The target is a KTSC domain-containing protein from Paraburkholderia.

Target sequence: METNHITLDSVESSQIGAIGHDPLTNTLAMQFKAKKDAPVYHYANVDAAMFEALKTAESVGKHFATHIKAFPQKYPCTRIPAPEVEV

Starting nanobody sequence: QVQLQESGGGSVQAGGSLKLSCAASGRIFFLDSIGWFRQAPGQDREFVATIMPEDFIVYADSVKGRFTISRDNAKNTGYLQMNSLKPEDTAVYYCAAEIEEVDRPGILTFYWGQGTQVTVSS

Co-folded model of the target and the binder:
């Protein structure tokens, strides 16, 4: 099973904690700002130009909501399960 | 197998208020987000508002300050309170939701409601 890890970098936003991108799969990775253990969300069909526009937006949160979240059929979402603790 | 049912539409005069509801039914594990879209005749469906995890709420600029989105997770229901309505708010309003179903963990499936008519007379 391939690792689907996307490196996340913190962003300045009241609502988004971190974003990342895999240009090989056109996948945006995002965490909402939360106290701890926030899940990671993957949005499909986000190309490098869209990711760069998001990363450099004046408001990352507003840009995400209005350009990506508002078009859920174009940018389908999955929530990445928390890793199970193997004992 | 999930269904979304809108209610609360109708006709009001300009300056009036309406409250829309969107009830989700089916084998729902988690209601991840609820949003509202609207479509006026001859126009594309446009974004109105969404409520996402961690109470992340975004409104379209055209409704900000007049509309309030909320939800009741115990009832799997979203709400859109529409105040200070204008004739340009006239449209069919659709709810939309991204839902994690009990038998598909981690997968969010997108659903539309059937639409409810809102008409605002001048």
């Amino acid at each position: 099973m391939e690792t689907n890890h996307i490196t996340l970098d913190s962003v300045e936003s009241s609502q988004i904690g971190a974003i990342g991108h895999d240009p090989l799969t056109n996948t945006l990775a995002m965490q909402f700002k939360a106290k701890k253990d926030a899940p990671v969300y993957h949005y499909a069909n986000v190309d490098a130009a869209m990711f760069e526009a998001l990363k450099t937006a004046e408001s990352v949160g507003k840009h995400f909501a209005t350009h990506i979240k508002a078009f859920p059929q174009k940018y389908p979402c999955t929530r990445i399960p928390a890793p199970e603790v193997e004992v | 197998q999930v269904q979304l049912q809108e209610s609360g539409g109708g006709s009001v005069q300009a300056g009036g208020s309406l409250k829309l509801s969107c009830a989700a039914s089916g084998r729902i594990f988690f209601l991840d987000s609820i949003g509202w879209f609207r479509q006026a005749p001859g126009q594309d469906r446009e974004f109105v508002a969404t409520i996402m995890p961690e109470d992340f709420i975004v409104y379209a600029d055209s409704v900000k300050g007049r509309f309030t989105i909320s939800r009741d997770n115990a009832k799997n229901t979203g709400y859109l309170q529409m105040n200070s309505l204008k004739p340009e708010d006239t449209a069919v309003y659709y709810c939309a939701a991204e839902i994690e179903e009990v038998d598909r963990p981690g997968i969010l499936t997108f659903y539309w409601g059937q639409g409810t008519q809102v008409t605002v007379s001048s």

All structures and binding outcomes here are computed predictions, not laboratory measurements.

Aspartate in place of the binder's Ser33, in CDR1, impairs predicted binding. Serine hydrogen-bonds to target Lys69. Aspartate might seem a natural partner for lysine, but the edited binder cannot be placed reliably, so any explanation is tentative. Perhaps the site suits a small, neutral group. The starting sequence remains the working design.

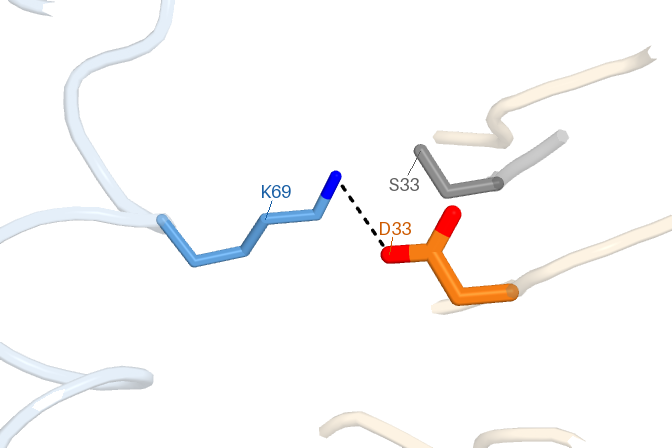
Aspartate (orange) in place of binder Ser33 (gray), with target Lys69 (blue). These views use one predicted model apiece and draw its polar contacts as dashes; the text goes by what most predictions agree on, which may be fewer bonds.

Glycine in place of binder Pro53, in CDR2, has a neutral predicted effect. Proline's contact with target Phe32 disappears, as does binder Glu54's with target Ala34. New contacts may compensate: binder Met52 reaches target Tyr41, and binder Ile57 makes a backbone hydrogen bond to target Gln15. Proline stays.

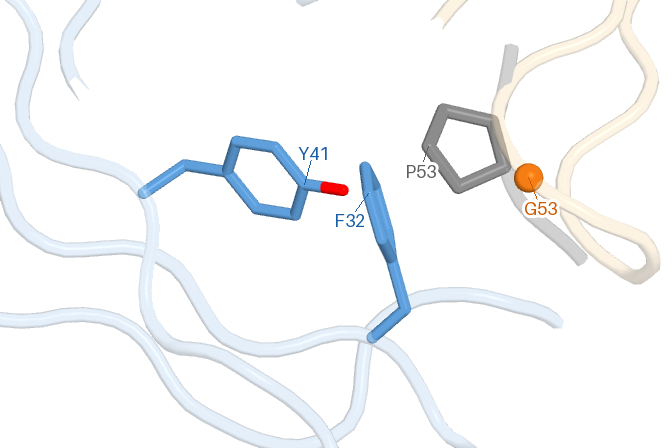
Glycine in place of Pro53, with target Phe32 and Tyr41.

Tryptophan in place of binder Glu100, in CDR3, is predicted to be, in a word, worse. Glutamate forms a salt bridge with target Arg79, which an uncharged ring cannot reproduce. That loss is a plausible cause, although the new arrangement is uncertain. The edit is dropped.

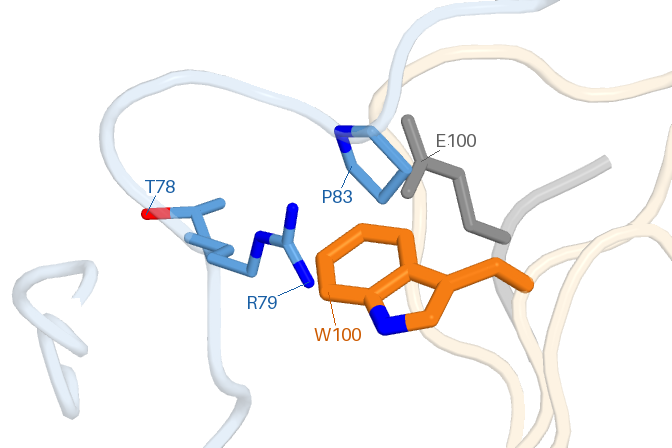
Tryptophan in place of Glu100, with target Thr78, Arg79 and Pro83.

Note that valine in place of binder Pro53 is expected to leave the complex about as stable. Where proline rests on target Phe32, valine only grazes target Tyr41. Binder Phe30, Met52 and Phe56 gain contacts with target Arg79, Tyr41 and Ala65, respectively, without evident benefit. The position appears tolerant, and proline is retained.

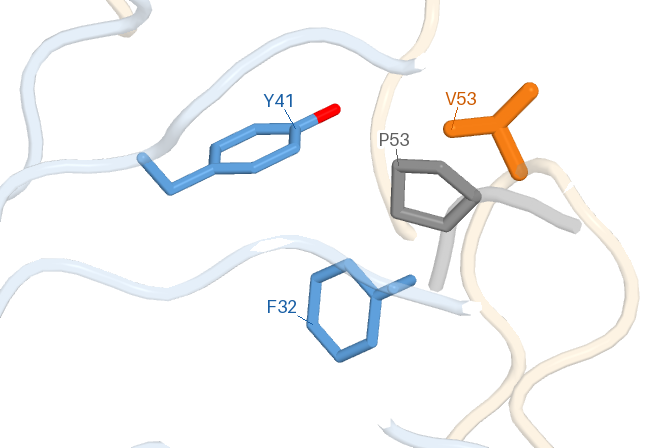
Valine in place of Pro53, with target Phe32 and Tyr41.

With phenylalanine in place of binder Met52 and glutamine in place of binder Glu98, predicted affinity goes down. Methionine, in CDR2, fits against target Phe32, Phe64 and Lys69, while glutamate, in CDR3, forms a salt bridge with that lysine. This design yields no dependable geometry. The rigid ring, the missing charge or both could be responsible, and neither edit is kept.

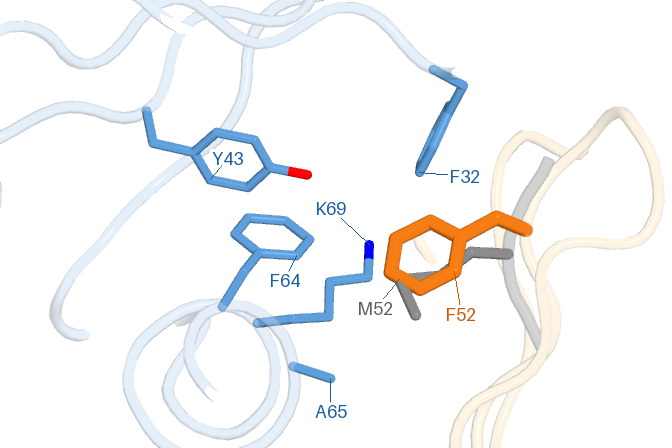
Phenylalanine in place of Met52, with target Phe32, Phe64 and Lys69 among its neighbors.

Tryptophan in place of binder Leu108, in CDR3, severely impairs predicted binding. Leucine lies against target Tyr41 and Cys77, both on strands. The double ring may be too large for that space, though its position cannot be established. Leucine stays.

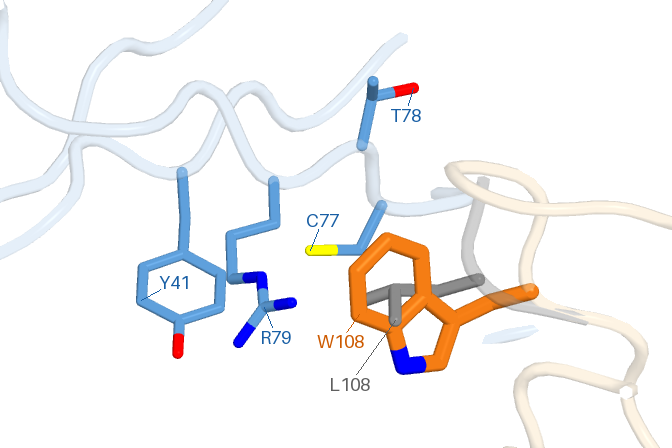
Tryptophan in place of Leu108, with target Tyr41, Cys77, Thr78 and Arg79.

For phenylalanine in place of binder Leu108, the predicted effect is unfavorable. Again the binding geometry is unresolved. The smaller ring costs less than tryptophan, suggesting that the surface at target Tyr41 and Cys77 prefers a compact aliphatic side chain. The working design is unchanged.

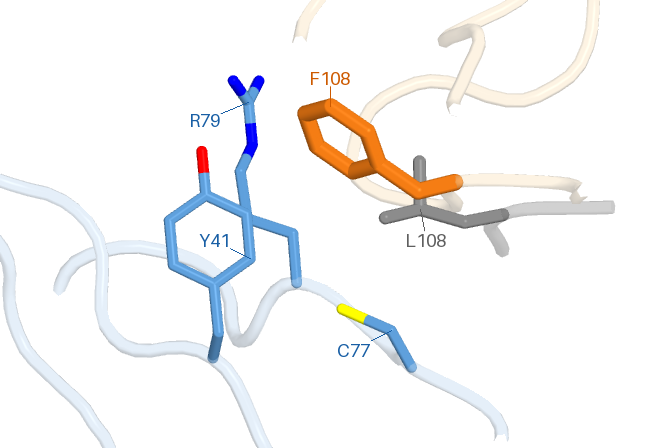
Phenylalanine in place of Leu108, with target Tyr41, Cys77 and Arg79.

Tryptophan in place of binder Phe29, in CDR1, is best summed up as neutral for predicted binding. Phenylalanine only brushes target Arg79, and tryptophan finds no lasting partner. This position probably contributes little to the interface, and the edit is set aside.

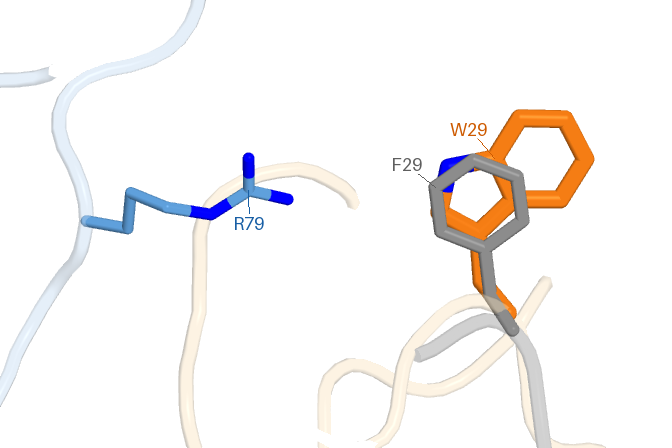
Tryptophan in place of Phe29, with target Arg79.

Leucine in place of binder Phe56, in CDR2, is expected to weaken the complex. The aromatic ring spans target Gln15, Ile16, Phe32 and Gly61. Leucine is also hydrophobic but may be too small to cover this patch; no reliable structure emerges to confirm that. Phenylalanine remains.

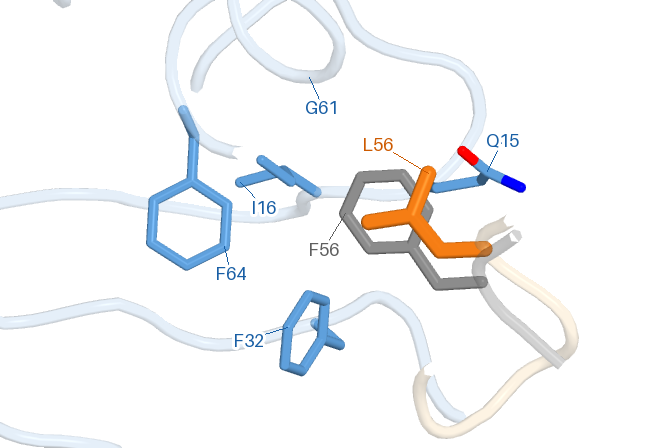
Leucine in place of Phe56, with target Gln15, Ile16, Phe32, Gly61 and Phe64.

With alanine in place of Glu54 and proline in place of Val58, both in the binder's CDR2, computed affinity holds steady. Glutamate leans on target Ala34, whereas alanine skims target Phe32 and Lys33. Proline preserves valine's contact with target Ala65. Elsewhere, binder Pro53 leaves target Phe32 and binder Leu108 meets target Arg79. These shifts may cancel, and neither edit is adopted.

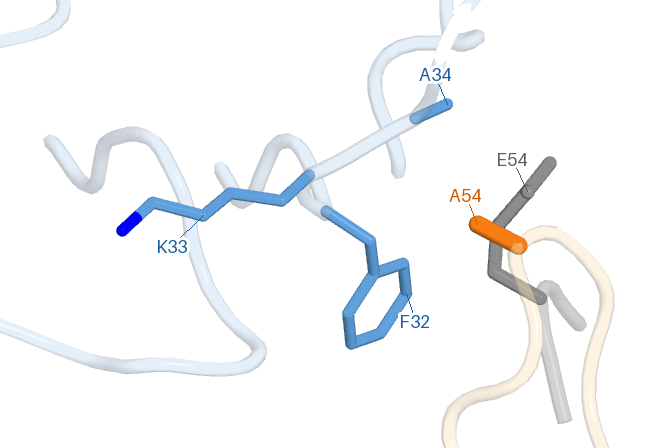
Alanine in place of Glu54, with target Phe32, Lys33 and Ala34.

Tyrosine in place of binder Asp32, in CDR1, improves predicted binding. Aspartate offers a hydrogen bond to target Tyr41 and a salt bridge to target Arg79. Tyrosine instead nestles against target Phe32, Tyr41, Tyr43 and Cys77, and hydrogen-bonds to Tyr43. Binder Phe30 also gains contact with target Tyr41 and Arg79, and binder Glu54 with target Phe32. Filling this aromatic patch apparently outweighs losing the charge pair. This becomes the working design.

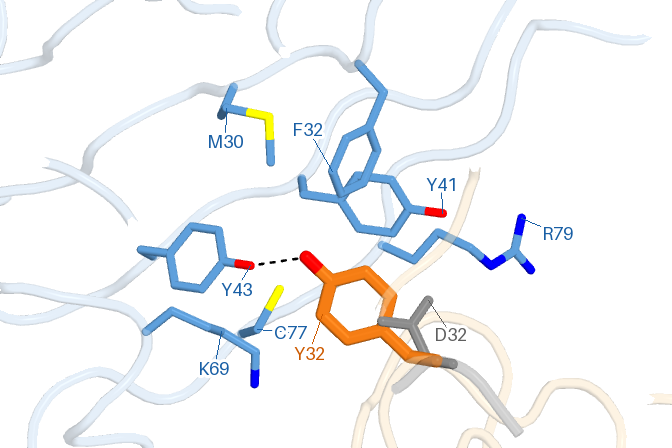
Tyrosine in place of binder Asp32, with target residues including Phe32, Tyr41, Tyr43, Cys77 and Arg79.

For aspartate in place of binder Thr50 together with arginine in place of binder Pro105, the predicted effect is favorable. In CDR2, threonine's simple contact with target Lys69 becomes a salt bridge. In CDR3, proline has no stable partner, and arginine brings a like charge near target Arg79. Binder Tyr32, Met52 and Phe110 lose contact with target Cys77, Phe64 and Gln73, respectively. The salt bridge could explain the gain, but neither edit is tested alone. Both enter the working design.

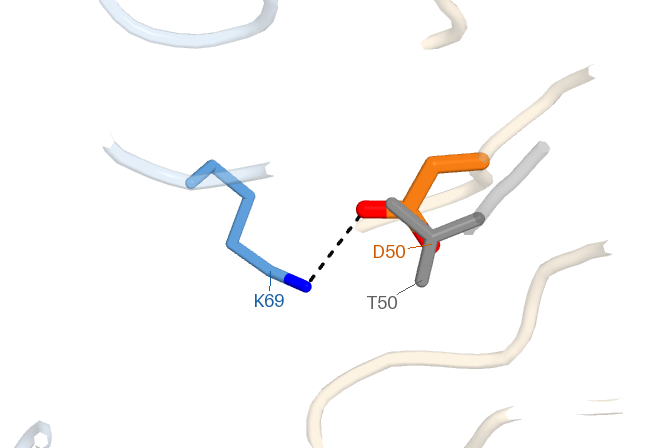
Aspartate in place of Thr50, with target Lys69.

Tyrosine in place of binder Phe110, in CDR3, is predicted to be, in a word, neutral. Either ring rests on target Pro72, and the added hydroxyl seems to offer nothing further. The edit is not carried forward.

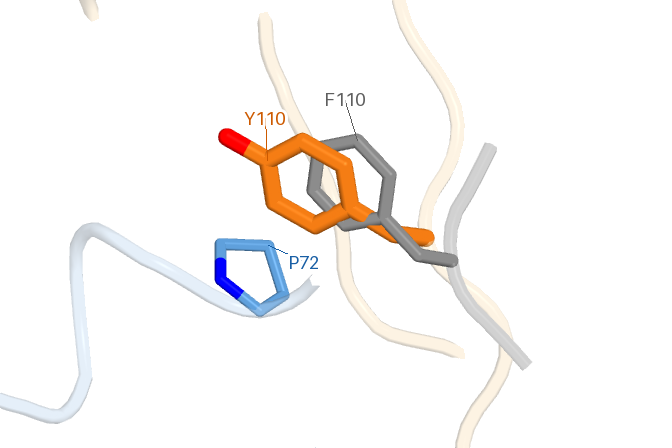
Tyrosine in place of Phe110, with target Pro72.

Note that arginine in place of binder Ser33, with threonine in place of binder Gly106, is expected to weaken the complex greatly. Serine hydrogen-bonds to target Lys69; arginine lies against that lysine and bonds to its backbone, but brings positive charge close. Binder Glu98 loses its salt bridge to the lysine, and binder Tyr32 its contact with it. In CDR3, glycine's backbone hydrogen bond with target Arg79 gives way to glancing contact with target Thr78 and Arg79. Repulsion, disrupted backbone pairing or both may be at fault. Both edits are discarded.

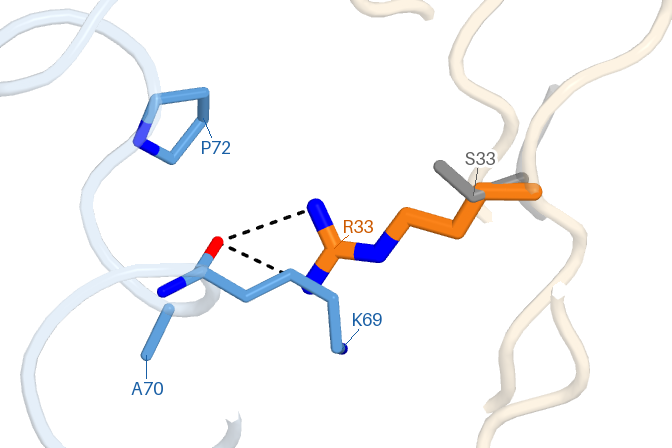
Arginine in place of Ser33, with target Lys69, Ala70 and Pro72.

With proline in place of binder Phe110, predicted affinity goes up. Proline sits against target Pro72 just as phenylalanine does, so the contacts do not explain the gain. One possibility is that its restricted backbone steadies CDR3. The edit joins the working design.

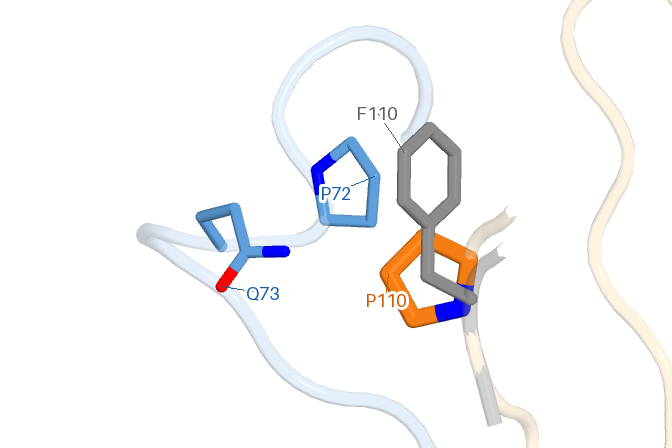
Proline in place of Phe110, with target Pro72 and Gln73.

Valine in place of binder Ile57, in CDR2, leaves predicted binding about the same. Isoleucine scarcely reaches target Gln15, and the shorter valine makes no persistent contact, so there is probably little to lose. Isoleucine stays.

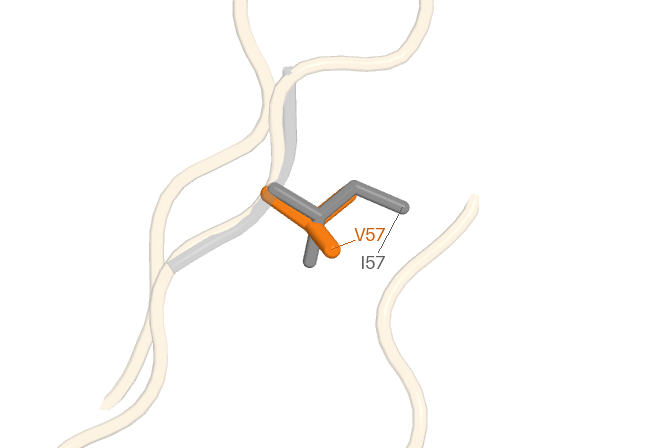
Valine in place of Ile57, with no target residue near enough to show.

The best design carries tyrosine in place of Asp32, aspartate in place of Thr50, arginine in place of Pro105 and proline in place of Phe110. It is predicted to bind far better than the starting nanobody, and its interface is modelled with confidence.

Final sequence: QVQLQESGGGSVQAGGSLKLSCAASGRIFFLYSIGWFRQAPGQDREFVADIMPEDFIVYADSVKGRFTISRDNAKNTGYLQMNSLKPEDTAVYYCAAEIEEVDRRGILTPYWGQGTQVTVSS

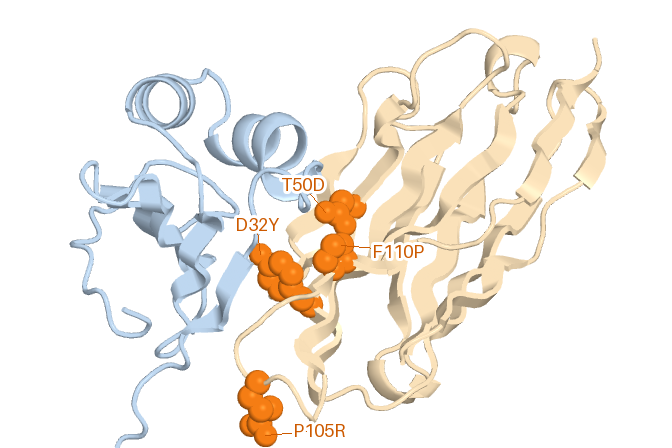
The final complex, with the target pale blue, the binder pale orange and the edited side chains as orange spheres.

Against this target, the predictions favor covering the aromatic surface around its Phe32, Tyr41 and Tyr43. On the binder, that means a hydrogen-bonding aromatic ring at Tyr32, a broad hydrophobic ring at Phe56 and a compact aliphatic side chain at Leu108, with flexible Met52 alongside. They also favor complementing the target's positive charges. Target Lys69 is met by the binder's acidic Asp50 and Glu98 and small, neutral Ser33, while target Arg79 pairs with binder Glu100 and the backbone of binder Gly106. Beside target Pro72, proline is preferred at binder position 110.

The predictions disfavor aromatic bulk at binder position 108, leucine at 56, aspartate at 33 and tryptophan at 100. They also argue against phenylalanine at 52 combined with glutamine at 98, and especially arginine at 33 combined with threonine at 106. Binder positions 29, 53, 54, 57 and 58 tolerate the edits tried, but show no predicted gain from them.